# Designing a minibinder for a Deinococcus DUF7668 domain

The surface this binder covers is a stretch of β-sheet on a DUF7668 domain-containing protein from Deinococcus, where acidic side chains lie among hydrophobic ones. The 65-residue minibinder pairs its first strand with a target strand and brings two helices against the adjoining surface. All structures and binding effects described here come from prediction rather than measurement.

Target sequence: MQHITESQLKAEIKAIISLLVEENYRAIQVQNILPYGNIFVLIERIQQYPGHITMPPDRAFDDLEFIEFEVTEDNFFFQAELNLWFDNQESDLTASFLPSTDQAKSLICLYDLHVL

Starting binder: MKIYALRIKLKGYYFYLEGEADNAEEAADLFFGEIEDYIKKKGLDELLERLRRRRRRFIKRFEKQ

Modelled complex:
């Protein structure tokens, strides 16, 4: 039974959020962090949201939410979610994360941004 | 008949359920139902809405499989 540990999940999500906060979209493309999506759509959704994206406090990553559903040892549904922060305030713009398409490089990837 | 498992973290609460079912859809319905019943019994109304939202997004992904 192999699962993403909560510690690994927190670390990888924090790294991805850092790239968004730094507006380092090149790294997002090079590292294949958005394999299901379009980088220009991602940028547009962030830029259209009121305020300026900021790094969540550490406790926000401790409170990340997830679902893991095991169908077989080799077949899992997994999804995690975390609200983005703007002007140092938690927003309703939510980032969703799925298992990575390239597990050799990372455990999770960014799936989409959506409003609650 | 297979053994299924569900693990969920919502606002600092952890839930883990494991059990047999004829298929994944049946297992998921049973597990989410049990968690919902627990939340209602404990009067955790805010957690109930979060659970239902998570269930809806999970089902959408599951149906596209």
């Amino acid at each position: 039974m192999q699962h993403i540990t909560e510690s690994q999940l927190k670390a990888e999500i924090k790294a991805i959020i850092s790239l968004l906060v730094e507006e380092n979209y090149r790294a997002i493309q090079v590292q294949n962090i958005l394999p299901y999506g379009n980088i220009f759509v991602l940028i547009e959704r962030i830029q259209q949201y009121p305020g300026h994206i900021t790094m969540p406090p550490d406790r926000a990553f401790d409170d990340l939410e997830f679902i893991e559903f095991e169908v077989t040892e080799d077949n899992f549904f997994f999804q995690a979610e975390l609200n983005l922060w703007f002007d140092n305030q938690e927003s309703d713009l939510t980032a969703s994360f799925l298992p990575s398409t390239d597990q050799a490089k990372s455990l999770i990837c960014l799936y989409d941004l959506h409003v609650l | 008949m297979k053994i299924y498992a569900l693990r969920i973290k919502l606002k600092g609460y952890y839930f883990y359920l494991e059990g047999e079912a004829d298929n994944a859809e049946e297992a998921a319905d049973l597990f989410f139902g049990e968690i919902e019943d627990y939340i209602k019994k404990k009067g955790l109304d805010e957690l109930l809405e979060r659970l239902r939202r998570r269930r809806r997004r999970f089902i959408k992904r599951f149906e596209k499989q």

Each step mutates the parent sequence, meaning the best design so far, and is compared with it.

## The paired strand and the acidic patch

Binder Y4, in the first strand, rests on target F69 and V71. Is the Y4→L variant a stronger or weaker binder than the parent sequence?

Weaker, by prediction. Leucine packs on V71 and T72 and adds a backbone hydrogen bond with E70, but it leaves F69, as does binder A24. The aromatic ring probably covers F69 in a way the smaller leucine cannot.

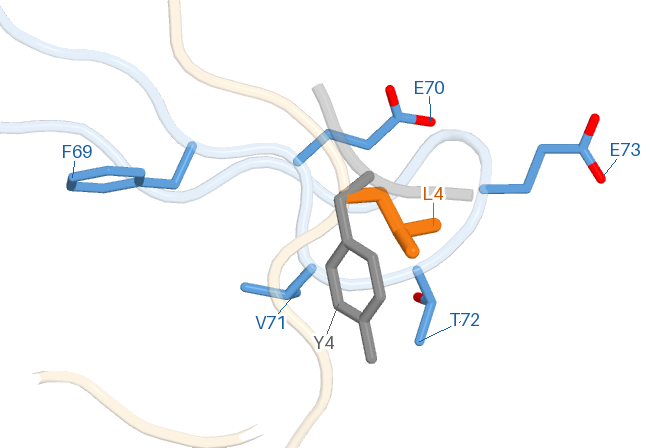
Y4→L beside target F69, E70, V71 and T72, with the old side chain gray, the new one orange and target residues blue. Each close-up shows one of several predicted models, with close polar atoms joined by dashes; the text goes by what most predictions agree on, which may be fewer bonds.

Binder R54, in the second helix, forms salt bridges with target E65 and E81 and packs on E81. Does R54→K damage the interface?

No, it likely benefits binding in the model, and K54 joins the parent sequence. Lysine keeps the salt bridges and packs on E65 instead. Its smaller charged tip may fit better between the glutamates.

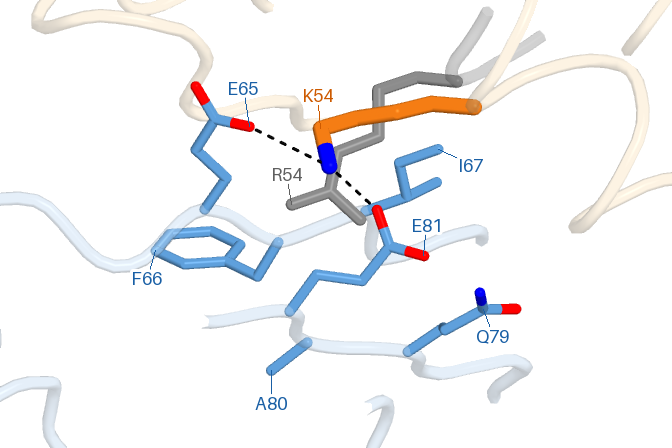
R54→K with target E65, I67, Q79 and E81.

Binder R57, a turn further along, pairs with target E81 and D112, hydrogen-bonds to S96 and H114, and lies against H114. Does R57→D cost us anything in binding?

Yes, predicted binding drops. Aspartate makes none of those contacts and puts a negative charge close to E81, so attraction has probably turned into repulsion.

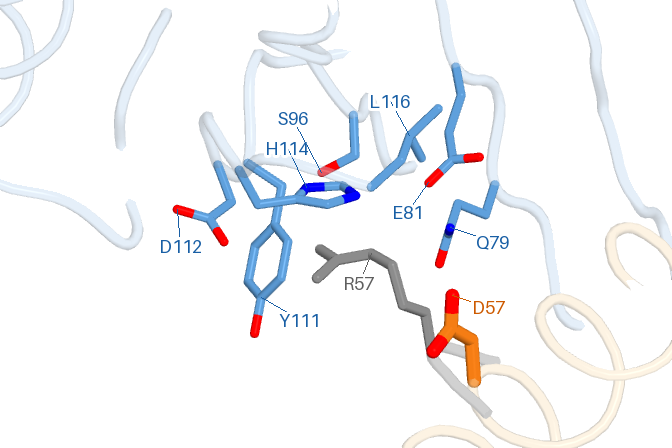
R57→D with target E81, S96, D112 and H114.

Binder I3, near the start of the first strand, only grazes target V71. Is I3→V a gain-of-affinity substitution?

No, computed affinity is about unchanged, and I3 stays. Valine just brushes E70 and V71. Both side chains suit a strand, and neither seems to contribute much to the interface.

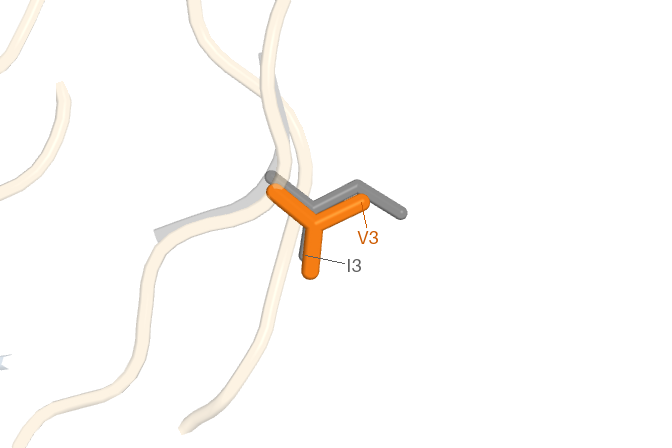
I3→V, with no target residue near enough to be drawn.

## The first helix and target F69

Binder F31, in the first helix, packs against target F69. Is this binder improved by F31→V?

It appears not; modelled binding worsens. Valine has no lasting contact with the target, and binder A24 also loses F69. New contacts from binder K2 and I3 to target V71 and T72 do not compensate. The position seems to need a side chain large enough to reach the target's ring.

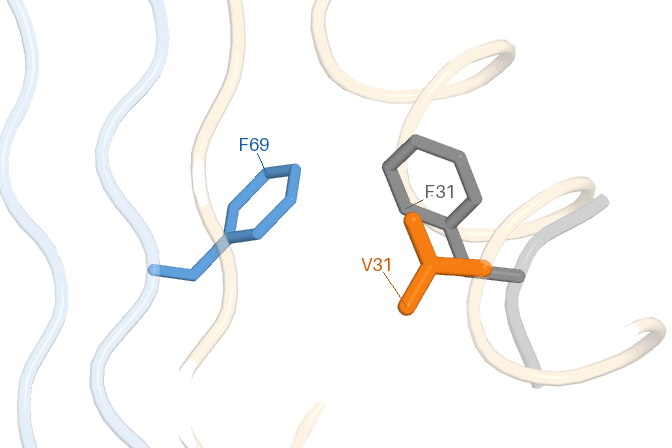
F31→V beside target F69.

Binder A28 touches the same ring with only a methyl group. Is A28→I likely to be harmful to binding?

No, it is predicted to help, and I28 is carried forward. Isoleucine still packs on F69 and plausibly fills the space around it more completely. Elsewhere, binder K54 now packs on E81, while R57 loses its hydrogen bond to S96.

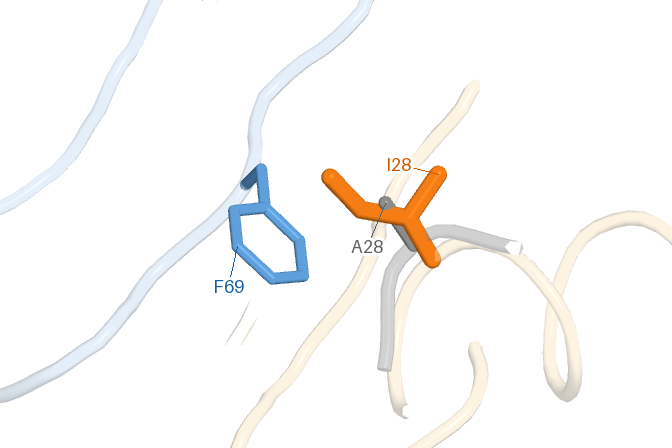
A28→I beside target F69.

## The strand backbone and the second helix

Binder A5 pairs with target E70 through the backbone, while binder R53, in the second helix, skims target L116. Is the variant with A5→P and R53→Y a stronger or weaker binder than the parent sequence?

Much weaker, the prediction says. Proline keeps a backbone hydrogen bond with E70 and packs on it. Tyrosine hydrogen-bonds to H114 and packs on H114 and L116. These contacts do not explain the drop, and this step alone cannot assign it to either mutation.

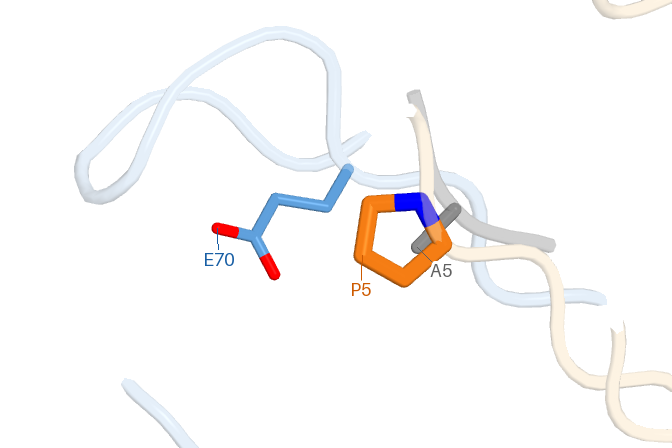
A5→P beside target E70.

Does A5→P by itself, at that same backbone pairing with target E70, damage the interface?

Yes, predicted binding suffers badly, so proline is enough to cause a large loss. The modelled contacts with E70 again survive. However, proline has no amide hydrogen to donate and restricts the backbone, which probably makes it a poor fit for a paired strand.

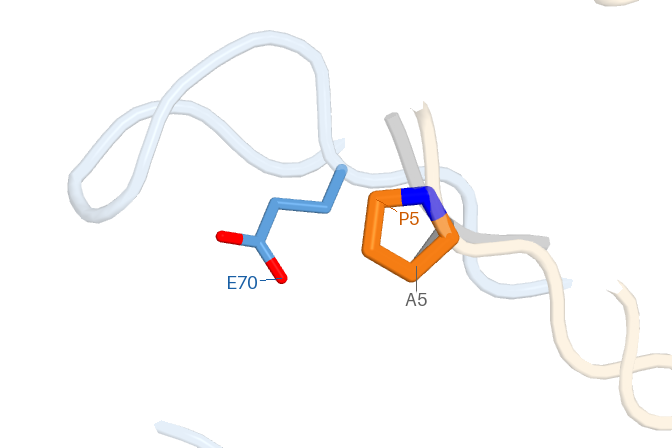
A5→P as a single mutation, with target E70.

Binder L47, in the second helix, makes no consistent contact with the target. Does L47→I cost us anything?

No, computed binding holds about level, and L47 stays. Isoleucine also stays clear of the target, as one might expect of a conservative swap away from the interface.

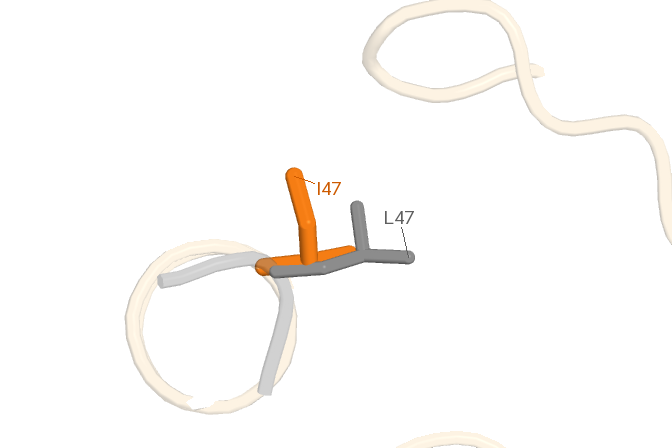
L47→I, with no target residue within drawing range.

## Along target E65 to E68

Binder K11, in the loop after the first strand, hydrogen-bonds to target E65 through its backbone. Is K11→W a gain-of-affinity substitution?

No, predicted affinity is much the same, and lysine is kept. Tryptophan also hydrogen-bonds to E65, but its large ring finds no packing on the target, which may be why the added bulk brings nothing.

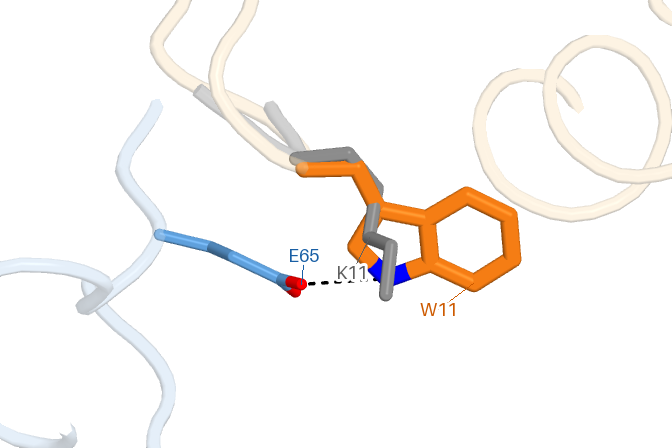
K11→W beside target E65.

Binder R7 packs on target F66 and holds E68 through both backbone pairing and a salt bridge. Is this binder improved by R7→N?

It appears not; the prediction hardly changes, and R7 remains. Asparagine gives up the F66 packing and trades the salt bridge for a hydrogen bond to E68. The backbone pairing persists and seems to matter more here than the charge.

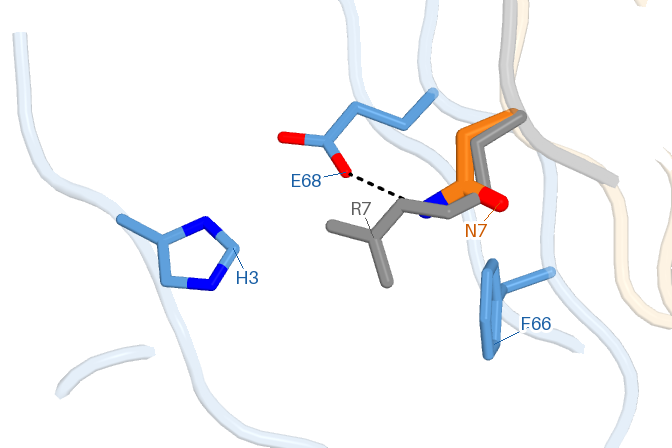
R7→N with target F66 and E68.

Binder K9 pairs with the backbone of target F66, packs on F66 and E6, forms a salt bridge with E6 and hydrogen-bonds to the D62 backbone. Is K9→S likely to be harmful?

Yes, the model expects weaker binding. Serine keeps the F66 contacts and finds the L64 backbone, but E6 and D62 are lost, as is the hydrogen bond from binder Y14 to E6. Lysine's length and charge probably secure this end of the interface.

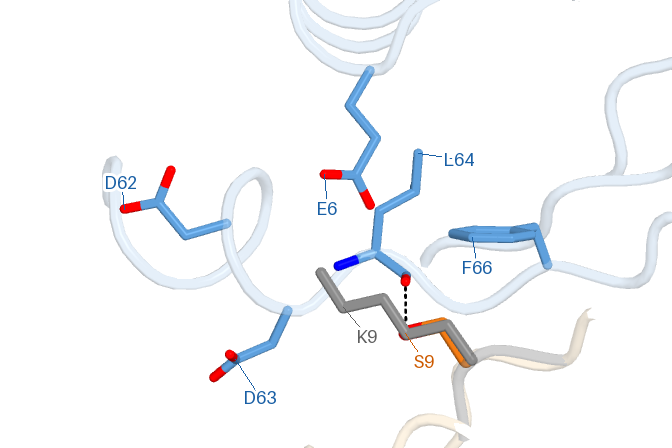
K9→S with target E6, D62, L64 and F66.

## Across the face of the sheet

Binder F58, in the second helix, sits on target I67, F69 and F77. Is the F58→S variant a stronger or weaker binder than the parent sequence?

Weaker, as computed. Serine still touches I67 and F77 but no longer F69. A small polar side chain probably leaves this hydrophobic patch poorly covered.

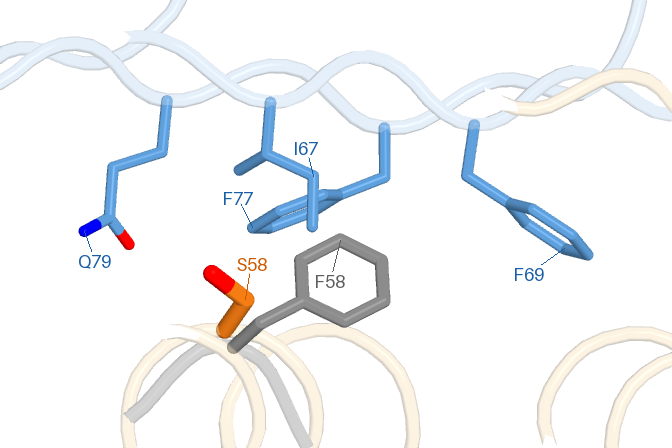
F58→S with target I67, F69 and F77.

Binder K9 reaches target E6, D62 and F66, while binder K54 packs against and forms salt bridges with target E65 and E81. Do K9→M and K54→W together damage the interface?

Yes, binding is predicted to suffer. Methionine retains only the F66 contacts. Tryptophan hydrogen-bonds to E65 and packs broadly over E65, F66, I67, Q79, A80 and E81, but the salt bridges at both positions are gone. Lost charge pairing may outweigh the extra packing, though neither mutation is tested alone.

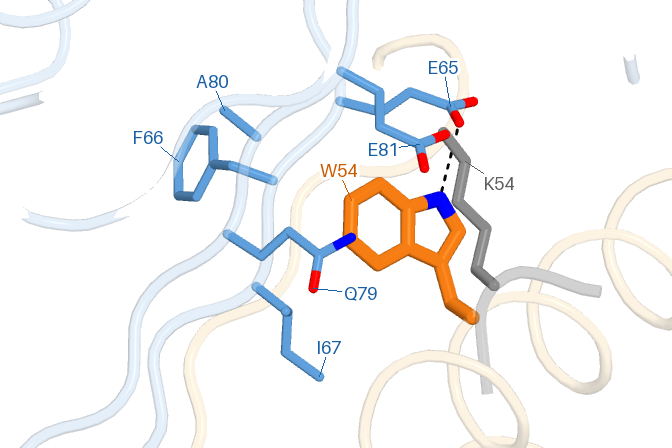
K54→W with target E65, F66, I67, Q79, A80 and E81.

Binder F32, in the first helix, makes only glancing contact with target I67. Does F32→I cost us anything?

Yes, modelled binding falls. Isoleucine has no persistent contact with the target. So small a change in contacts hardly explains the result; the ring may also support the binder's own core.

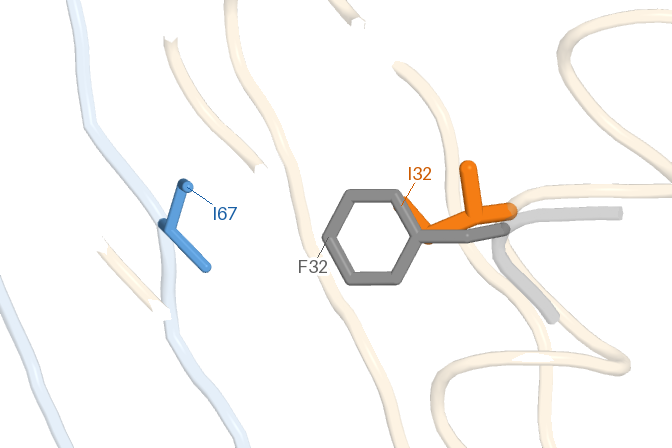
F32→I beside target I67.

In the second helix, binder R53 lightly touches target L116, and binder R61 packs on target L98. Do R53→Y and R61→N together bring a gain in affinity?

Yes, predicted affinity improves, and both enter the parent sequence. Tyrosine packs on H114 and L116, while asparagine hydrogen-bonds to Q79 and packs on L98 and Y111. Binder F32 also settles against I67, and R57 regains S96, although K9 now lies near the like charge of target K10. Closer coverage of the sheet may explain the gain, but neither mutation can be credited separately.

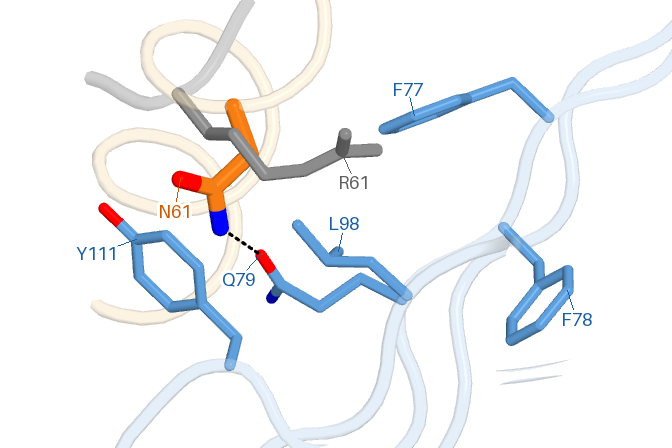
R61→N with target Q79, L98 and Y111.

## What this target wants

The best design carries A28→I, R53→Y, R54→K and R61→N. It is predicted to bind far better than the starting binder, and its modelled interface is a confident one.

Final binder: MKIYALRIKLKGYYFYLEGEADNAEEAIDLFFGEIEDYIKKKGLDELLERLRYKRRRFIKNFEKQ

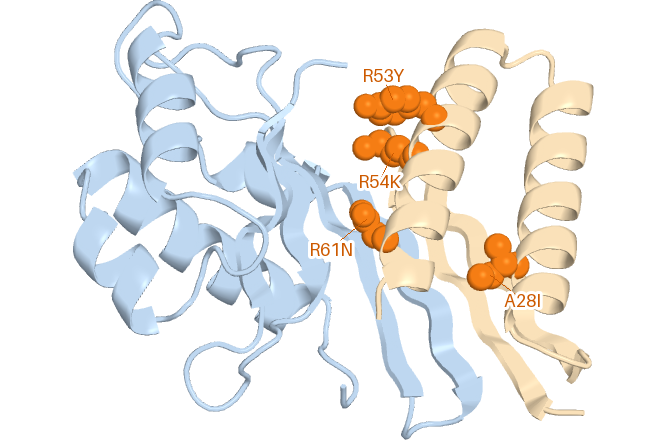
The final complex, with the target pale blue, the binder pale orange and side chains that differ from the start shown as orange spheres.

The predictions favor a regular first strand whose backbone pairs with target F66, E68, E70 and T72. Side chains there and in the next loop have some freedom: V3, N7 and W11 are each tolerated. Around target F69 and its neighbors I67 and F77, the predictions favor substantial hydrophobic side chains, namely aromatic rings at binder positions 4, 31, 32 and 58, and isoleucine over alanine at 28.

The target's acidic patches appear to want long, positive partners: binder K9 for E6, K54 for E65 and E81, and R57 for E81 and D112. Binder Y53 and N61 are favored as a pair, the ring against H114 and L116 and the amide beside Q79, L98 and Y111.

By the same predictions, a designer should avoid proline at binder position 5 above all, along with a negative charge at 57, smaller replacements for the aromatic residues, and mutations that give up the salt bridges to E6, E65 and E81.